The site on the ribonuclease VapC posed a problem of mixed chemistry: a largely helical surface on which aromatic and small side chains lay close to charged ones. A binder had to cover the nonpolar patches while finding partners for the polar groups it buried. The binder here was an antibody Fv, numbered sequentially along each chain. All structures, and all gains and losses in binding, were computational estimates rather than measurements.

Target sequence: MRYLVDADWLIDATVGRPAAVRTLDCLSTDGLAVSIIAVAEIYEGAFATADPAATLAAFREFLGSYAILPLTDPIIERFARPRAAPRQQGHLIPDMDLLIAATAVEEDLTLVSRNLRHFERIPNLKRYQSS

Starting design: VH: QVKLVESGGGVVQPGRSLRLSCEASGFTVLARAIHWVRQAPGKGLEWVAVIVFFGDTTYYADSVKGRFTISRDNSKNTVFMQMDSLRAEDTAVYYCHRGRRHFTPNSDYWGQGTLVTVSS VL: DIQMTQSPSTLSASVGDRVTITCRASQFIDIFLAWYQQKPGKAPKLLIYKSSNLQSGVPSRFSGSGSETHFTLTISSLQPDDVATYYCQETYSQSITFGQGTKVEIK

Folding the sequences together gives this model.
Amino acid sequence: MRYLVDADWLIDATVGRPAAVRTLDCLSTDGLAVSIIAVAEIYEGAFATADPAATLAAFREFLGSYAILPLTDPIIERFARPRAAPRQQGHLIPDMDLLIAATAVEEDLTLVSRNLRHFERIPNLKRYQSS
Amino acid sequence: QVKLVESGGGVVQPGRSLRLSCEASGFTVLARAIHWVRQAPGKGLEWVAVIVFFGDTTYYADSVKGRFTISRDNSKNTVFMQMDSLRAEDTAVYYCHRGRRHFTPNSDYWGQGTLVTVSS
Amino acid sequence: DIQMTQSPSTLSASVGDRVTITCRASQFIDIFLAWYQQKPGKAPKLLIYKSSNLQSGVPSRFSGSGSETHFTLTISSLQPDDVATYYCQETYSQSITFGQGTKVEIK
Repeated sequence: MRYLVDADWLIDATVGRPAAVRTLDCLSTDGLAVSIIAVAEIYEGAFATADPAATLAAFREFLGSYAILPLTDPIIERFARPRAAPRQQGHLIPDMDLLIAATAVEEDLTLVSRNLRHFERIPNLKRYQSS
Repeated sequence: QVKLVESGGGVVQPGRSLRLSCEASGFTVLARAIHWVRQAPGKGLEWVAVIVFFGDTTYYADSVKGRFTISRDNSKNTVFMQMDSLRAEDTAVYYCHRGRRHFTPNSDYWGQGTLVTVSS
Repeated sequence: DIQMTQSPSTLSASVGDRVTITCRASQFIDIFLAWYQQKPGKAPKLLIYKSSNLQSGVPSRFSGSGSETHFTLTISSLQPDDVATYYCQETYSQSITFGQGTKVEIK
């Protein structure tokens, strides 16, 4: 297991965008995981559709090939440390992104995400860089 | 067990319409990209159309744009292709095809095909 | 808008011969090329994906290579069961384009 895939890449793959489909196909030989937080973001999209129940079932089938990683106590501890700092001193990283990053660092995974600005500030976070 | 079964082929006159069906079992059609690929007698394979998973996004070959419409009925686990304004050059065996997905060995599936003949 | 050109159109060889089929793309497709085998009256069967990966259940005498725009399918020792038409297909774009096919026959 080498890569943690963020919701943005997964959504692009589910709508058939060729670059996302190709990239995930190449990375899959080294193992793909998804945070439970990213799964929540994907499920949110289902409730905007005409048939949420069918869309959720399809997302579950699509995600069935991924290792879905839960939030663990070590991940929550890692998430909590930067939040104890005074917010006026730093830039705000959205809670969902910070939880995903904490998962990637704790599980020693390379994060696959398009949101590079939020993740640039997170120490020890390995990030996938496409050419 | 994954299966794709095409139906709705037949003999029709030019300018008429046909609707092809691709009924899936062993997986949910909403969860996969489903293609139509055709093969004229004695000729090669030609991609025709695709319907992708989320968002019902569709793409068509230039040769069929504006005449063919791919759609999906999730309650029937079936993909359709409405073929309007049929021409002689549309005569082919039409295959329903589910392409390979990462992680999944042996995930490339084809139906048996259904013959469409457009002639006077 | 990708065009795939195969050569040769027809290939006749003896049992045991090494057979090579080529496929050229009109533009960069990285490694996103598949090879299919089709026998008369049958649906196509996937042999090779991502240029060089052998599909499960395909005999090891089949191999693929290439990247960018130039690709080859090789049968190291042609067998009677390999008489078929072979197609390359780009898997780079939404409009997955096939080559025109190569018919392989036994002398």

## Heavy-chain L30 and F53

The first variant changed heavy-chain L to S at position 30 and F to T at position 53. L30 had rested against target A54 and A58, and F53 against T14, A58, F59 and F62. The model expected binding to fall. T53 hydrogen-bonded to the target's T14 backbone, but heavy-chain F54 lost its backbone bond there and S30 only grazed A58. The polar replacements probably gave up useful nonpolar contact.

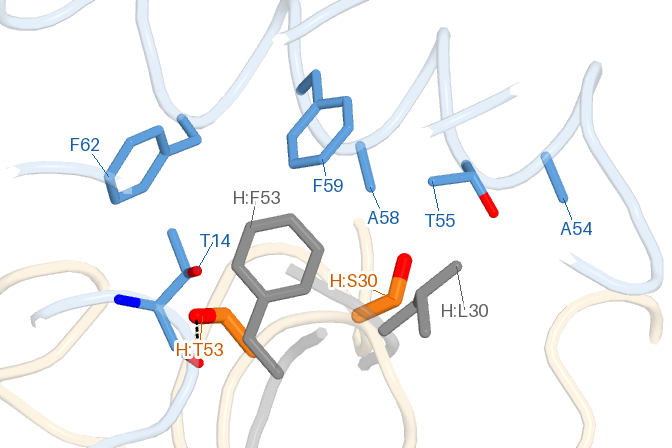
Heavy-chain L30S and F53T near T14, A58 and F62, with old side chains gray, new ones orange and target residues blue. Each close-up shows one of several predicted models, with close polar atoms joined by dashes; the text follows the consensus of the predictions, so the two can differ.

## Heavy-chain F27 and L30

Heavy-chain F to K at position 27 accompanied L to M at position 30. F27 had only brushed target E61, while L30 met A54 and A58. Put simply, the antibody was predicted to stick far less tightly. No reliable pose emerged, leaving the cause unclear.

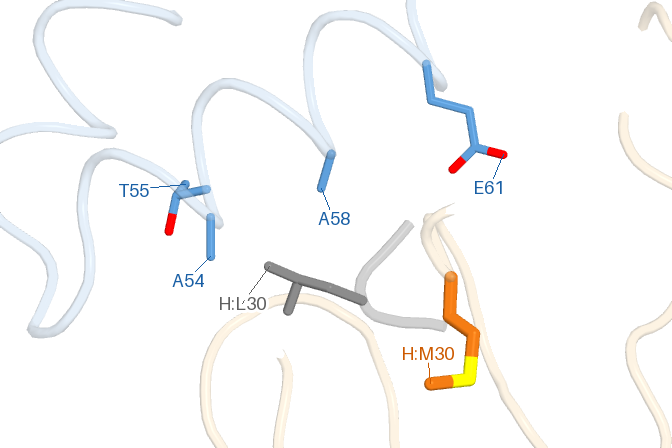
Heavy-chain L30M near target A54 and A58.

## Heavy-chain F103 and light-chain Y92

Heavy-chain F to K at position 103 was paired with light-chain Y to W at position 92. F103 had covered target S28, L32, S65 and Y66; Y92 lay against R22 and bonded to it through its backbone. Predicted binding was severely impaired. The complex could not be modelled confidently, though a charge near L32 may have been costly.

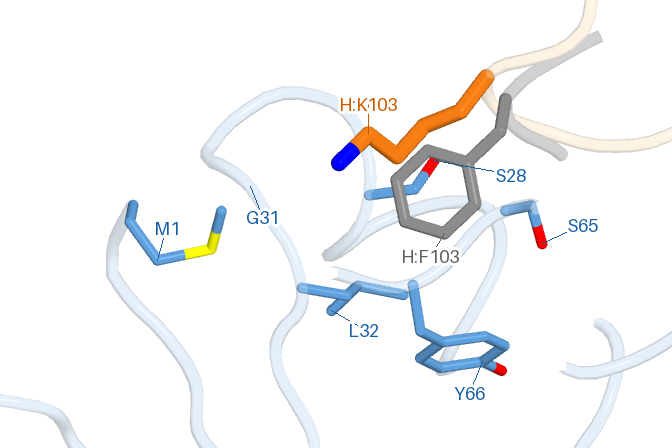
Heavy-chain F103K near target S28, L32 and Y66.

## Heavy-chain F27 and F53

Heavy-chain F to L at position 27, near target E61, came with F to H at position 53, beside F59 and F62. The computed result was a large loss relative to the working design. Without a trustworthy pose, neither mutation could be singled out.

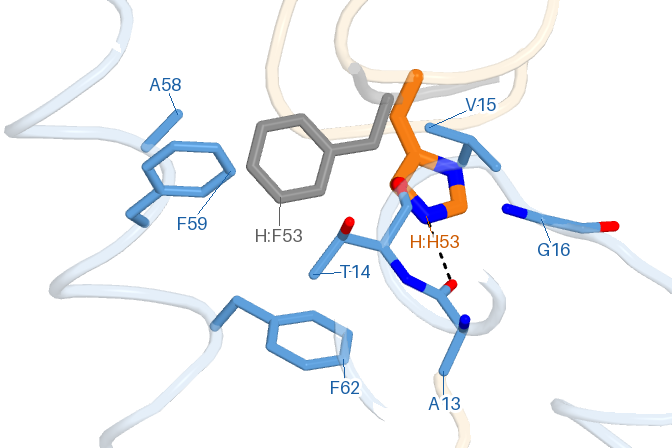
Heavy-chain F53H near target T14, F59 and F62.

## Heavy-chain F53 and F103

Heavy-chain F to V at position 53 and F to W at position 103 replaced the rings against target F62 and Y66, respectively. When these were introduced, modelled binding declined sharply. V53 retained only T14 and W103 only S28, suggesting that the larger ring fitted poorly. Heavy-chain F54 again lost its backbone bond to T14.

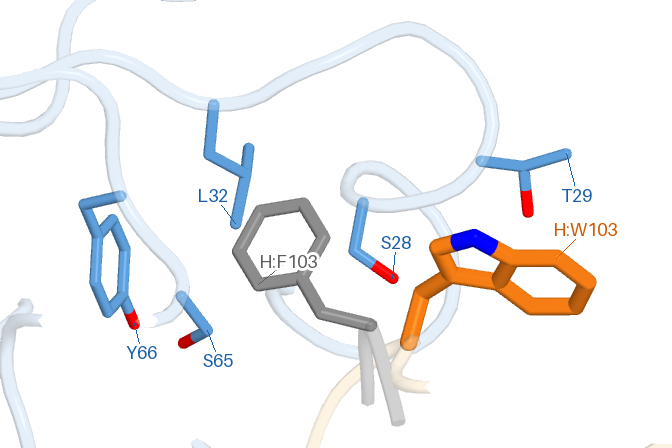
Heavy-chain F103W near target S28, L32 and Y66.

## Light-chain F32 and Q94

Light-chain F to W at position 32 joined Q to I at position 94. F32 had contacted target R22 and C26; Q94 touched P18 and hydrogen-bonded to the G16 backbone. The model expected binding to fall steeply. The pose was uncertain, but isoleucine could not have supplied that side-chain bond.

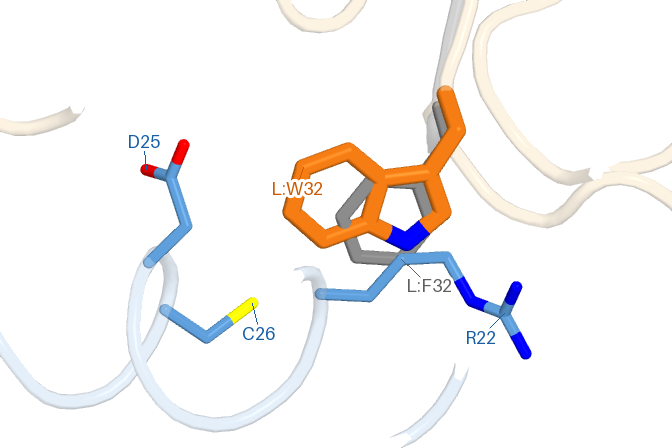
Light-chain F32W near target R22 and C26.

## Light-chain F32 and K50

Light-chain F to G at position 32 removed the ring on target R22 and C26, while K to R at position 50 altered a salt-bridge partner of D25. The variant was predicted to hold on much less tightly. No dependable pose was found; glycine may have left a gap.

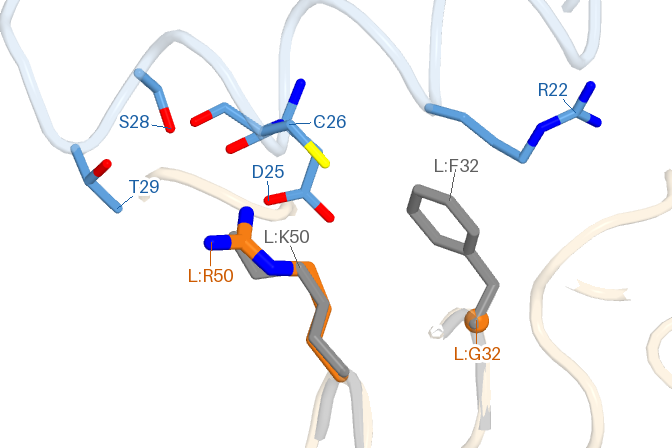
Light-chain F32G and K50R, laid onto the earlier pose, near target R22, D25 and C26.

## Heavy-chain L30 and light-chain I31

Heavy-chain L to Y at position 30, beside target A54 and A58, accompanied light-chain I to V at position 31, which had skimmed C26. Predicted binding was impaired. Y30 exchanged A58 for T55, V31 made no steady contact, and heavy-chain F54 lost its backbone bond to T14. The bulky ring may have displaced the neighboring loop.

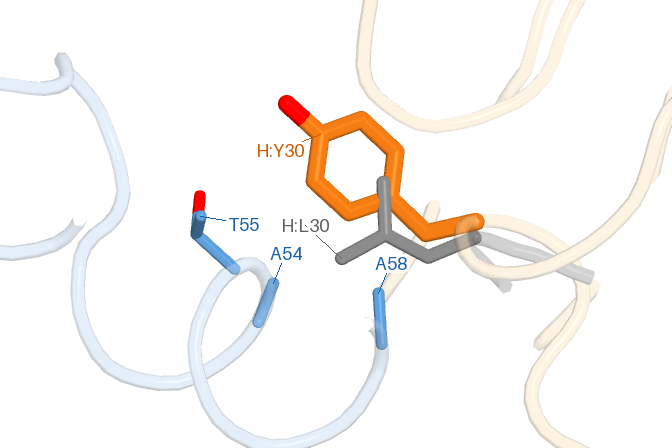
Heavy-chain L30Y near target A54, T55 and A58.

## Heavy-chain F53 and D56

Heavy-chain F to P at position 53 came with D to G at position 56. F53 had spanned target T14, A58, F59 and F62; D56 had no steady contact. The computed result was a gain, and this became the working design.

P53 touched only T14, G56 remained free, and heavy-chain F54 took over A58 and F62. F54 had also done so in the unsuccessful T53 and V53 variants, so that shift alone was no explanation. Proline's rigidity and glycine's backbone freedom may together have favored the bound loop shape.

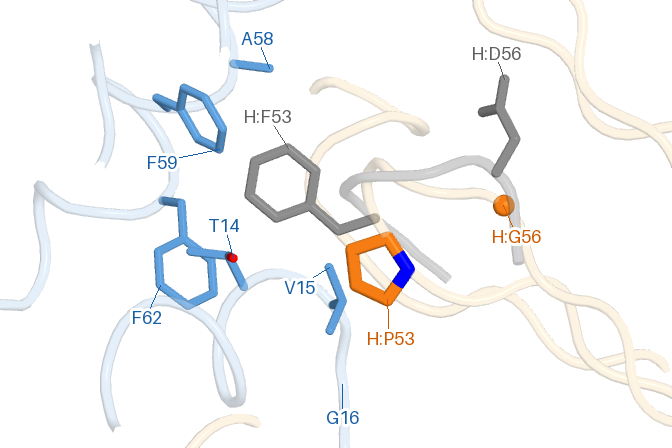
Heavy-chain F53P and D56G near target T14, A58 and F62.

## Heavy-chain T104 and light-chain K50

Heavy-chain T to S at position 104, at the edge of target S65, joined light-chain K to R at position 50, on D25. With these introduced, modelled binding declined. R50 kept the salt bridge and reached C26 and T29, and S104 bonded to D25. However, heavy-chain P53, R101 and H102 lost contacts, so the new polar bonds may have come at the expense of fit.

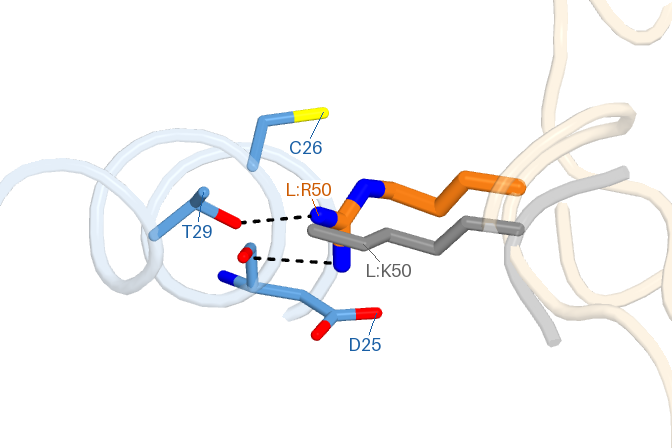
Light-chain K50R near target D25, C26 and T29.

## Heavy-chain F54 and R101

Heavy-chain F to Y at position 54 accompanied R to W at position 101. F54 had nestled among target T14, T55, A58, F59 and F62; R101 lay against F62 and bonded to its backbone. The model expected a large fall in binding. Y54 gained V15 but lost T55 and F62, and W101 found no stable partner. The hydroxyl perhaps suited this mostly nonpolar patch poorly.

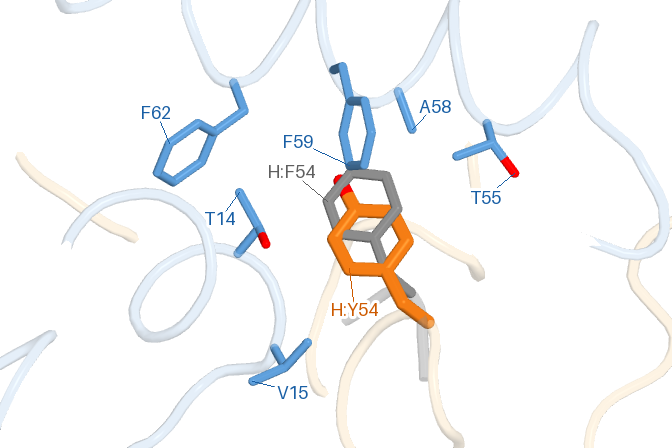
Heavy-chain F54Y near target T14, F59 and F62.

## Heavy-chain R101 and F103

Heavy-chain R to M at position 101, on target F62, came with F to V at position 103, on S28, L32 and S65. The antibody was predicted to stick more tightly, and both mutations entered the working design. M101 merely brushed S65, while V103 kept S28 and S65. The reduced contacts did not explain the gain, although smaller, uncharged side chains might have eased crowding in the loop.

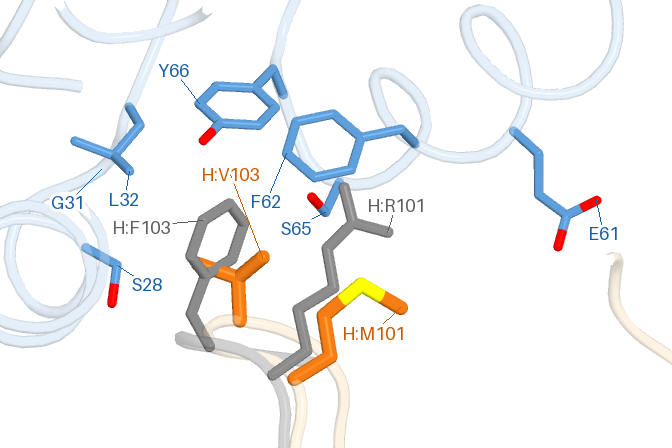
Heavy-chain R101M and F103V near target S28, F62 and S65.

## Heavy-chain F54 and light-chain Y92

Heavy-chain F to L at position 54, beside target F59 and F62, joined light-chain Y to H at position 92, on R22. Predicted binding was greatly impaired. H92 preserved the R22 contacts, whereas L54 gained V15 but lost T55, A58 and F62. This suggested, without proving, that leucine could not fill the ring's place.

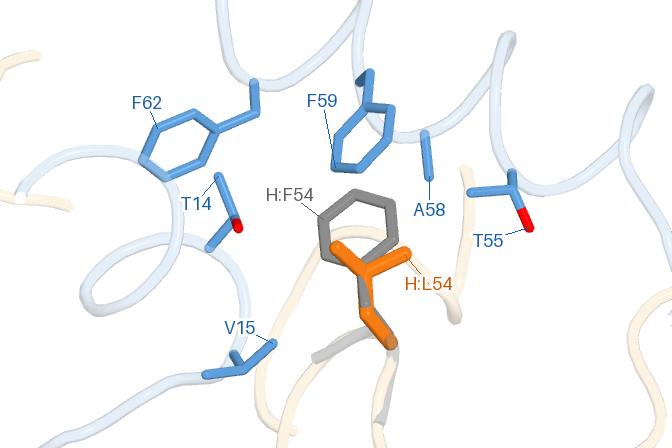
Heavy-chain F54L near target T14, F59 and F62.

## Heavy-chain F54 and V103

Heavy-chain F to R at position 54 and V to D at position 103 put charges where nonpolar groups had met target F59 and F62, and S28 and S65, respectively. The computed result was a heavy loss. The pose was unresolved, but burying unpaired charges was a plausible cause.

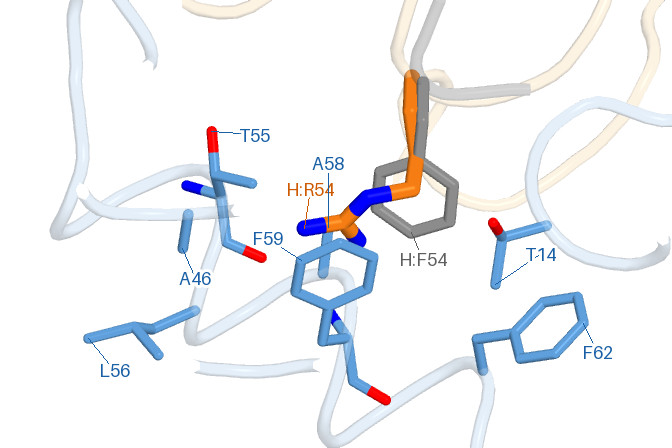
Heavy-chain F54R, laid onto the earlier pose, near target T14, F59 and F62.

## Heavy-chain L30 and light-chain Y92

Heavy-chain L to W at position 30, on target A58, accompanied light-chain Y to Q at position 92, on R22. With these introduced, modelled binding declined sharply. No convincing pose remained to show which mutation mattered.

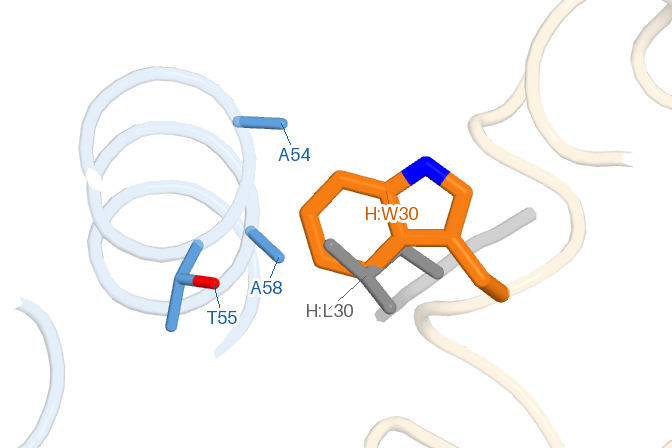
Heavy-chain L30W near target A54 and A58.

## Heavy-chain P53 and R100

Heavy-chain P to I at position 53, on target T14, joined R to H at position 100, which had formed a salt bridge with D25. The model expected binding to fall markedly. I53 added F62, but H100 lost its hold on D25. Shorter and mostly neutral, histidine was probably a poor substitute for arginine, and losing proline may also have hurt.

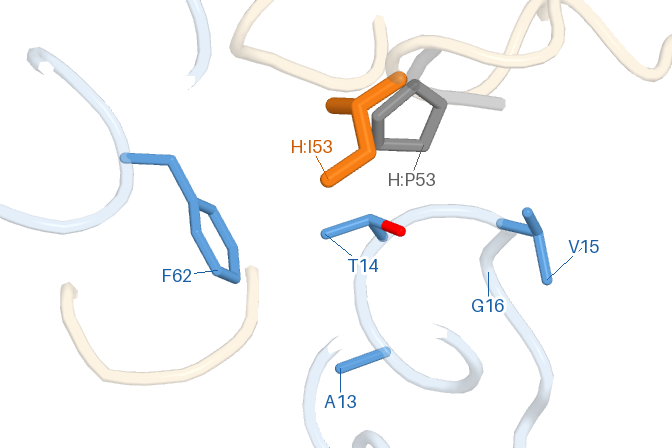
Heavy-chain P53I near target T14 and F62.

## The resulting design

The best design carried heavy-chain F53P, D56G, R101M and F103V. It had a confidently modelled interface and was predicted to bind far better than the starting antibody.

Final design: VH: QVKLVESGGGVVQPGRSLRLSCEASGFTVLARAIHWVRQAPGKGLEWVAVIVPFGGTTYYADSVKGRFTISRDNSKNTVFMQMDSLRAEDTAVYYCHRGRMHVTPNSDYWGQGTLVTVSS VL: DIQMTQSPSTLSASVGDRVTITCRASQFIDIFLAWYQQKPGKAPKLLIYKSSNLQSGVPSRFSGSGSETHFTLTISSLQPDDVATYYCQETYSQSITFGQGTKVEIK

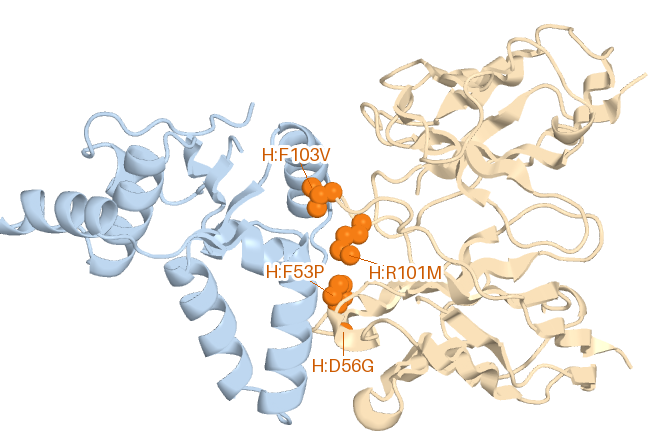
The final complex, with the target pale blue, the antibody pale orange and the changed side chains as orange spheres.

Because mutations came in pairs, individual preferences remained inferences. The predictions favored an unsubstituted aromatic ring at heavy-chain 54 against target T14, T55, A58, F59 and F62, in a loop containing P53 and G56. They also favored positive charges around target D25, supplied by heavy-chain R100 and light-chain K50, and moderately sized nonpolar residues at heavy-chain 30, 101 and 103.

Around this core, heavy-chain T28 and H102 hydrogen-bonded to target E61 and Y66, light-chain F32 and Y92 laid their rings against R22, and light-chain Q94 bonded to the G16 backbone. The predictions argued against charges at heavy-chain 54 or 103, against bulkier rings at heavy-chain 30 or 103, and against giving up a salt bridge to target D25.